Mutations in a minibinder against a Streptomycetaceae M23 family metallopeptidase

The surface that the binder covered on this M23 family metallopeptidase from Streptomycetaceae was made almost entirely of loops. It drew on several separate stretches of the chain and was rich in proline, glycine and arginine.

Target sequence: MTFTTTMLLTLLTAALLTTAPALGGALPAPAPARGCTAERCWPVPGPGVRGRPVILRAFEPPPTPWAAGHRGVDLWAAPGTPVRAAAAGEVIFTGEVGGIPVVVIGLPGGLRTTYEPVRATVPRGTRVTAGQQVGLLASGLPHCPGPCLHWGLLRGEVYLDPLTLLPPALRRSGPSRLLPPPEYGPLTRRPAPGGRPGRLRAGPW

Starting binder, 64 residues: MIFKQDDGQVTDTVDLEKRKVTFDSAGYRLTLPIRSYEILDDDTVRVTYVSDSLSQDGYARRVR

All structures here were computed, and all outcomes are predictions of binding based on how a model scored the interface, with nothing measured. Each trial mutated the best design so far, called the reference, and was compared with it. The starting design was the first reference, and the model could not place it reliably on the target.

Trial 1, F23W/Y28L, was predicted to impair binding. It enlarged an aromatic side chain on binder strand 3 and replaced another on strand 4 with a smaller aliphatic one. Neither design had a dependable position on the target, so contacts could not explain the difference.

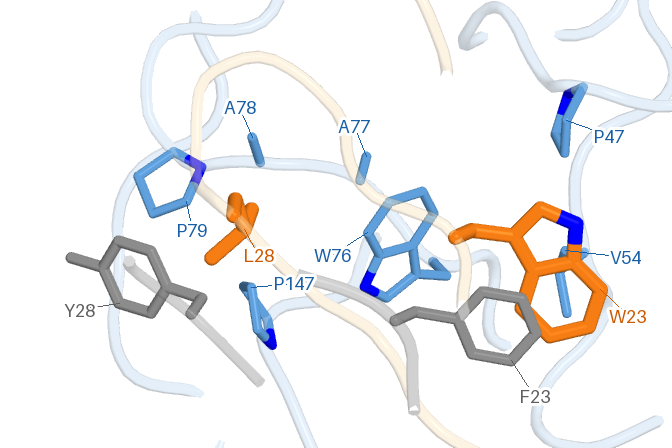
F23W/Y28L, with old side chains in gray, new ones in orange and target residues, including P47, V54, W76 and P79, in blue. Only one of the repeated predictions is pictured each time, with dashes for its possible hydrogen bonds; some don't hold up in repeat predictions, and the text doesn't count them.

In trial 2, L30Q/Y49V was inferior by the score. A leucine on strand 4 became polar and a tyrosine on strand 6 lost its ring. That may have removed useful hydrophobic surface, but the binding mode remained unresolved.

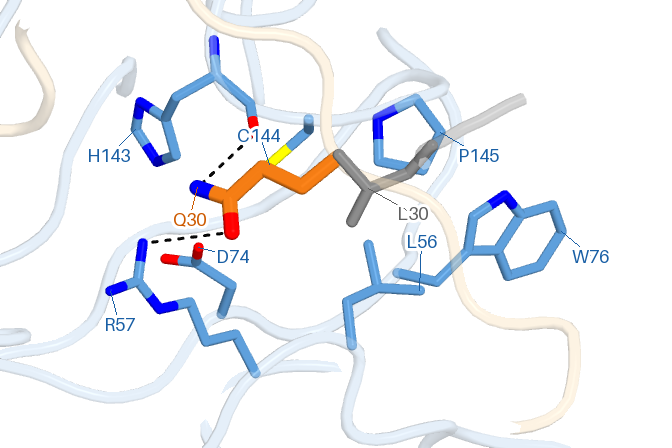
L30Q, shown with target residues including L56, R57 and W76.

Trial 3 put L54Y/Q56R into strand 7, and the variant was predicted to bind worse. Both side chains grew and one gained a positive charge, but there was again no trustworthy complex in which to judge their fit.

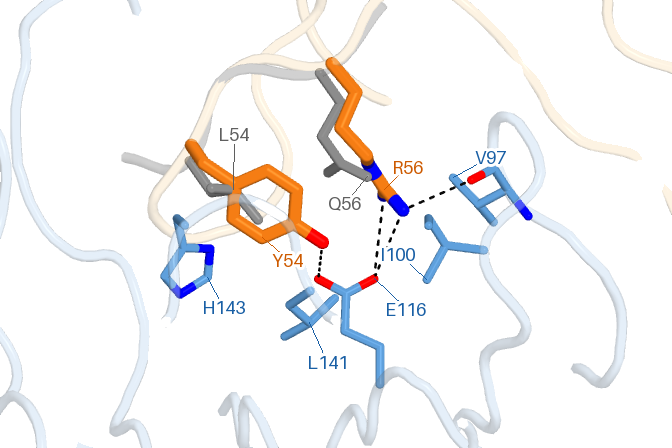
L54Y/Q56R with target V97, I100, E116, L141 and H143, the old binder overlaid on the new pose.

L40K, in trial 4, left predicted binding essentially unchanged. Exchanging a hydrophobic side chain on strand 5 for a charged one did not settle the binder's placement, and the starting design stayed the reference.

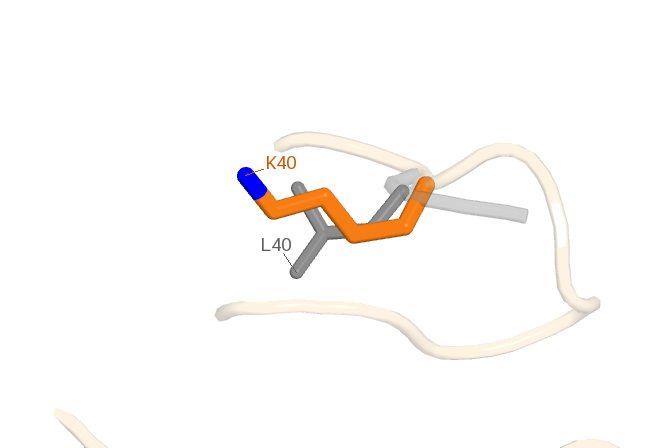
L40K with the old binder overlaid on the new pose and no target residue near enough to draw.

Trial 5, D12S/A26F, was predicted to boost binding greatly and became the reference. The binder now had a defined position, with S12 on strand 2 grazing target P47 and F26, in a loop, just reaching target A78. Removing a charge beside a proline and adding a ring beside an alanine might both suit nonpolar surroundings. Such light contacts hardly explained so large a gain, however, and neither mutation was tested alone.

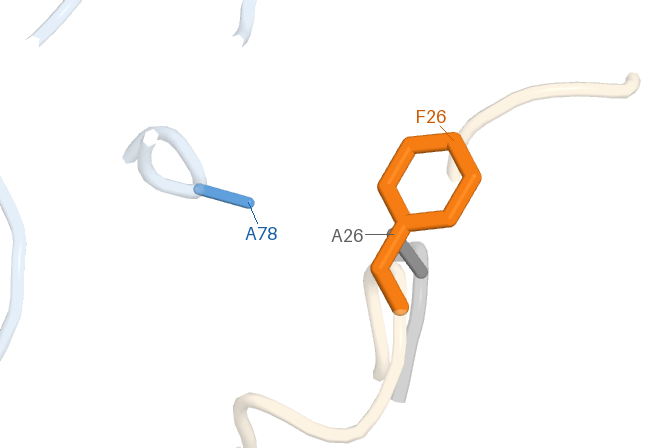
A26F, shown with target A78.

In trial 6, S25L/D52A was predicted to diminish binding sharply. In the reference, S25 on strand 3 lay against target W76, and the binder's loop residue D52 lay against target R57. The variant could no longer be placed with confidence. Leucine may have crowded the tryptophan, alanine may have deprived the arginine of an acidic partner, or both.

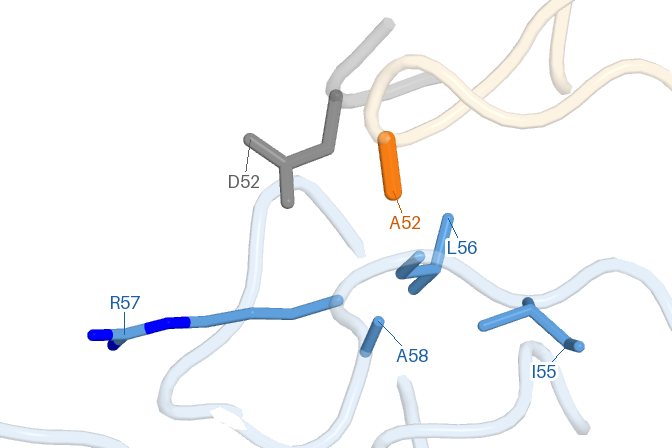
D52A, shown with target I55, L56, R57 and A58.

The S51L/D57L variant of trial 7 was far inferior by the score. Binder S51, on strand 6, had rested against target L56 and hydrogen bonded to its backbone, while D57, on strand 7, had contacted target S173 and G174. With the two leucines, the defined binding mode disappeared. A leucine side chain cannot hydrogen bond, and these sites probably suited small polar groups better.

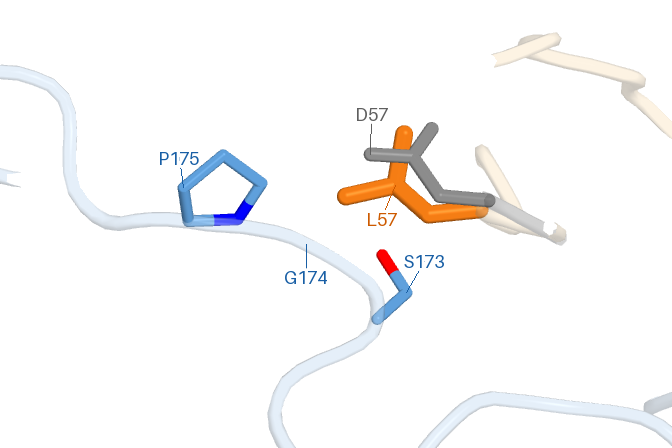
D57L with target S173, G174 and P175, the variant overlaid on the earlier design's pose.

Trial 8, R19Q, made no appreciable difference to predicted binding and was not kept. The binder shifted, but neither arginine nor glutamine at this strand 3 position kept up a contact with the target.

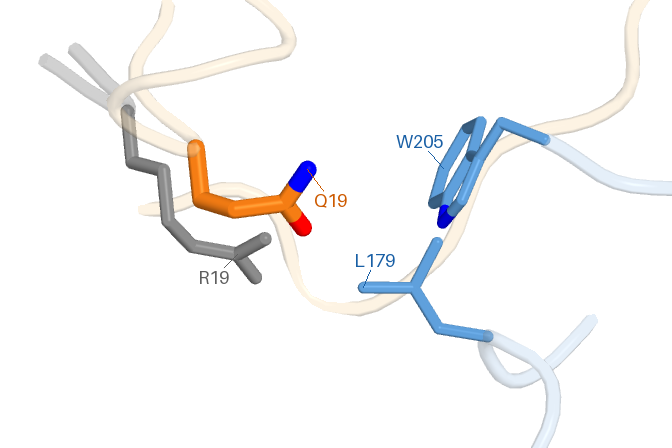
R19Q, shown with target L179 and W205.

In trial 9, R19Y/T44E was predicted to improve binding, and both mutations joined D12S/A26F in the reference. Where R19 had made no lasting contact, Y19 lay along target A202, G203 and P204. Position 44, on strand 6, stayed clear of the target before and after. The binder also moved, so that its R35 and Y37 formed main-chain hydrogen bonds with the backbone of target G203 and R201, respectively, and R35 met target W205.

A flat ring suits a stretch of alanine, glycine and proline, and it may have helped hold the target's C-terminal tail against strand 5. That would fit the neutral result with glutamine, although a contribution from T44E could not be excluded.

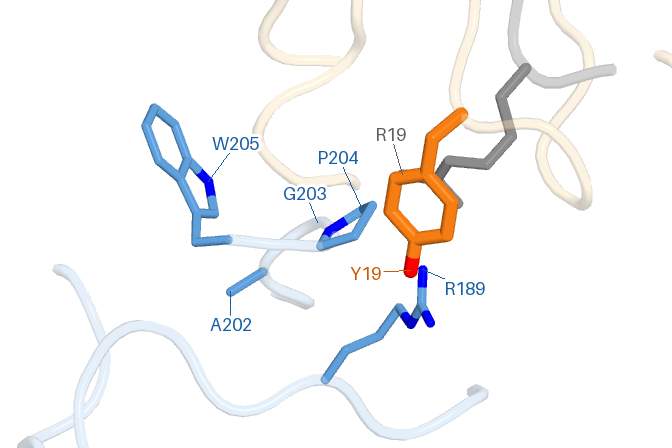
R19Y, shown with target R189, A202, G203, P204 and W205.

Trial 10 introduced I39Q/D57N, which was predicted to bind much worse. Binder I39, on strand 5, had shared a backbone hydrogen bond with target G198, whereas Q39 had no persistent partner. The binder shifted, and its R35 and Y37 lost their newly acquired contacts with the tail. N57 kept a main-chain bond to target S173 and added a bond to that residue's backbone but left G174, while binder Q9 reached target P45. Release of the tail seemed the likelier cause, though the lost charge at position 57 may also have mattered.

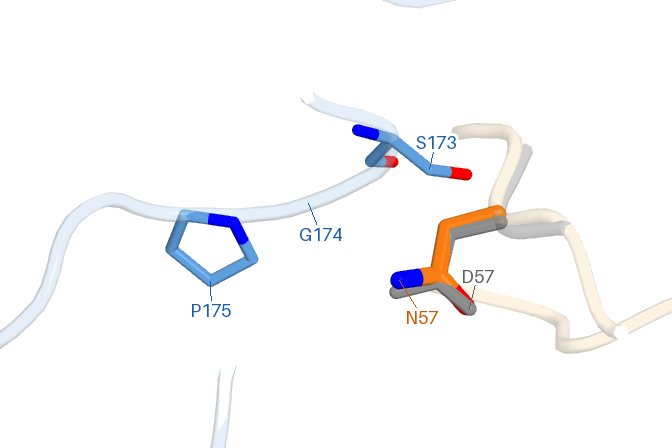
D57N, shown with target S173, G174 and P175.

G58L, in trial 11, was far superior by the score and was carried into the reference. The glycine on strand 7 had made no stable contact, while the leucine settled against target P47. Since this was the only mutation, the gain belonged to it. Hydrophobic contact with the proline ring was the simplest explanation, and replacing a flexible glycine may also have steadied the strand.

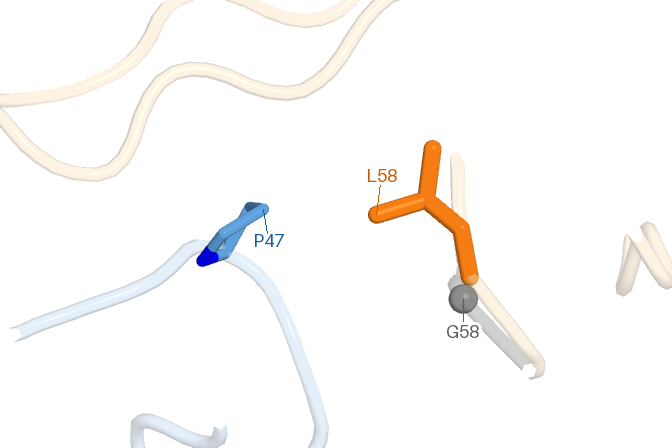
G58L, shown with target P47.

Trial 12, D52P, was predicted to impair binding severely. The binder's aspartate had lain against target R57 and formed a salt bridge with it, but proline only brushed target L56. Binder S51 gained a hydrogen bond to the backbone of target I55, while binder Q5 lost its bond to that of target P47. The result pointed to the value of the charge pair, consistent with the earlier variant containing D52A, although proline could also have distorted the loop.

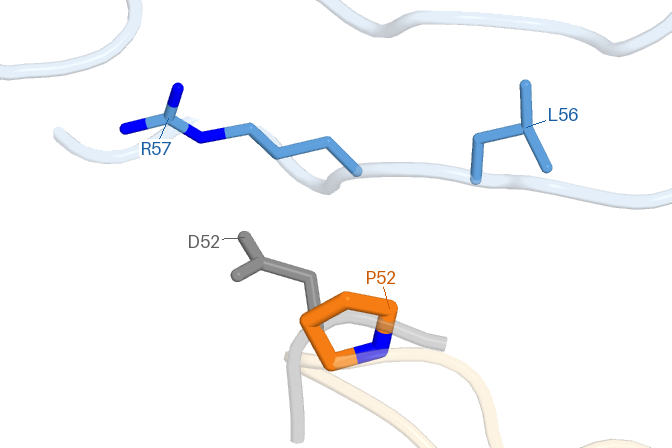
D52P, shown with target L56 and R57.

In trial 13, D57G was predicted to diminish binding greatly. The aspartate's close contact with target S173 and G174 gave way to glancing contact with G48, V49 and S173, and the binder moved. Its S51, D52 and S55 found new hydrogen bonds to target I55, A58 and S173, respectively. However, S51 came away from target L56, D52 lost its salt bridge, and L58 left target P47. The aspartate therefore seemed to help keep the wider interface in register, perhaps partly because glycine loosened the strand.

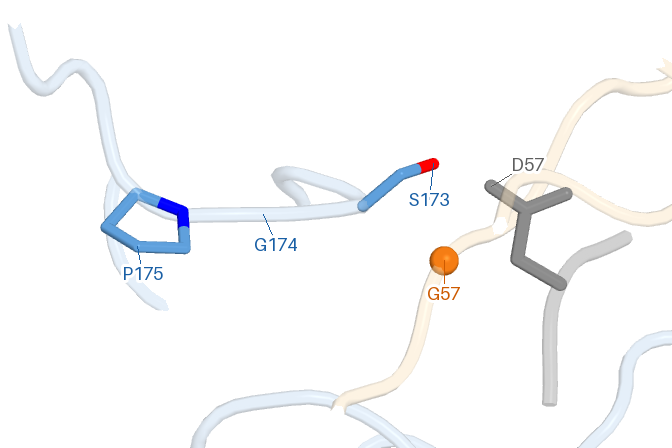
D57G, shown with target S173, G174 and P175.

The P33V/S36T variant of trial 14 was predicted to bind far worse. On strand 4, V33 reached target W205, where proline had made no regular contact. On strand 5, T36 pressed against target L200 and R201, where serine had only skimmed L200 through G203. These closer contacts did not explain the decline. A possible cause lay elsewhere, as binder D52 traded its salt bridge with target R57 for a hydrogen bond to the backbone of A58.

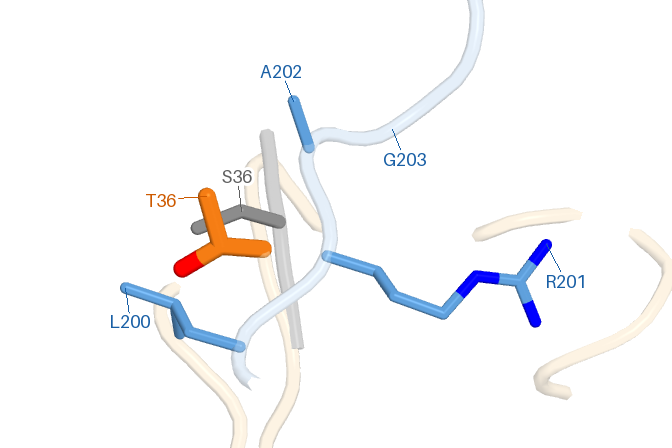
S36T, shown with target L200, R201, A202 and G203.

Trial 15, Y37W/Q56W, was markedly inferior by the score. Binder Y37 had leaned on target R201 and paired with its backbone, and W37 did neither. W56 still touched target R52 and I55 but lacked the glutamine's hydrogen bonds to them. In the shifted complex, binder Y49 left target V54 and binder S51 left target L56. New hydrogen bonds from binder S51, D52 and D57 to target I55, A58 and R52 evidently did not compensate. Either bulky indole may have displaced the binder.

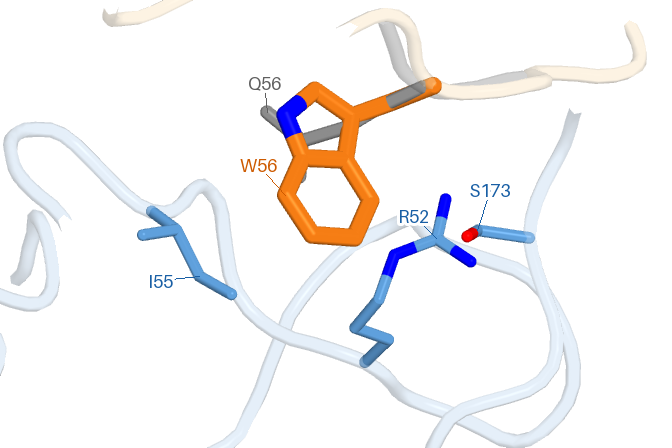
Q56W with target R52, I55 and S173, the old binder overlaid on the new pose.

In trial 16, L30H/R35Q was predicted to impair binding heavily. On strand 4, H30 kept the leucine's contacts with target L56 and W76 and added P145, but it brought a polar ring into a hydrophobic patch. On strand 5, Q35 lost the backbone hydrogen bond that R35 had made with target G203. The binder shifted and its D52 again lost the salt bridge to target R57. Either mutation could have been responsible.

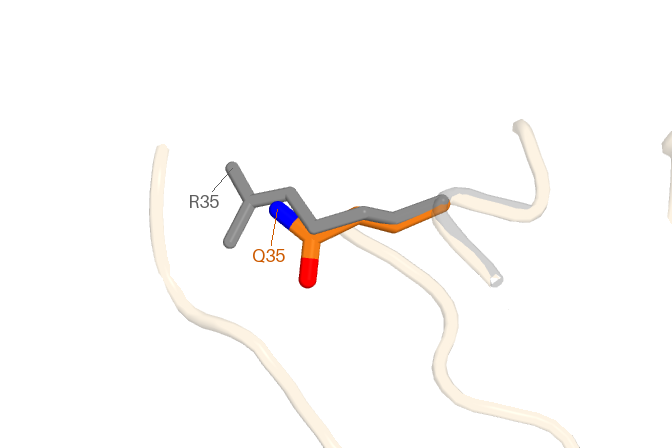
R35Q with the old binder overlaid on the new pose and no target residue within drawing range.

The best design overall was that of trial 11, carrying D12S/R19Y/A26F/T44E/G58L. It was predicted to bind far better than the start, through a confidently modelled interface.

Final binder: MIFKQDDGQVTSTVDLEKYKVTFDSFGYRLTLPIRSYEILDDDEVRVTYVSDSLSQDLYARRVR

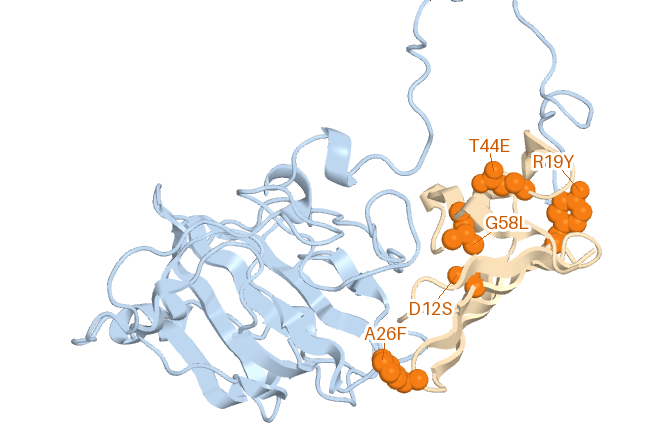
The whole final complex, with the target in pale blue, the binder in pale orange and side chains that differ from the start as orange spheres.

Against this target, the predictions favored hydrophobic side chains over the nonpolar parts of the loops. The clearest case was leucine at binder position 58, against target P47. Tyrosine at 19, along target A202 to P204, and phenylalanine at 26 were each favored as part of a pair of mutations. In the final model, binder V10, F23, L30 and Y49 covered the patch formed by target P47, V54, L56 and W76, with a small serine at 25 beside the tryptophan and binder Y28 against target A78, P79 and P147.

The predictions also favored specific polar residues: aspartate at binder position 52 for target R57, and aspartate at 57 beside target S173 and G174, both supported by single mutations. Paired mutations suggested keeping serine at 51 and glutamine at 56 for their hydrogen bonds, along with R35, Y37 and I39 on the strand that met the target's tail. The changes to avoid were proline at 52, glycine at 57 and, less certainly, bulky replacements at 25, 37, 51 and 56 or polar ones at 30. Added contacts did not rescue any variant that lost the salt bridge to target R57 or the backbone pairing with the tail.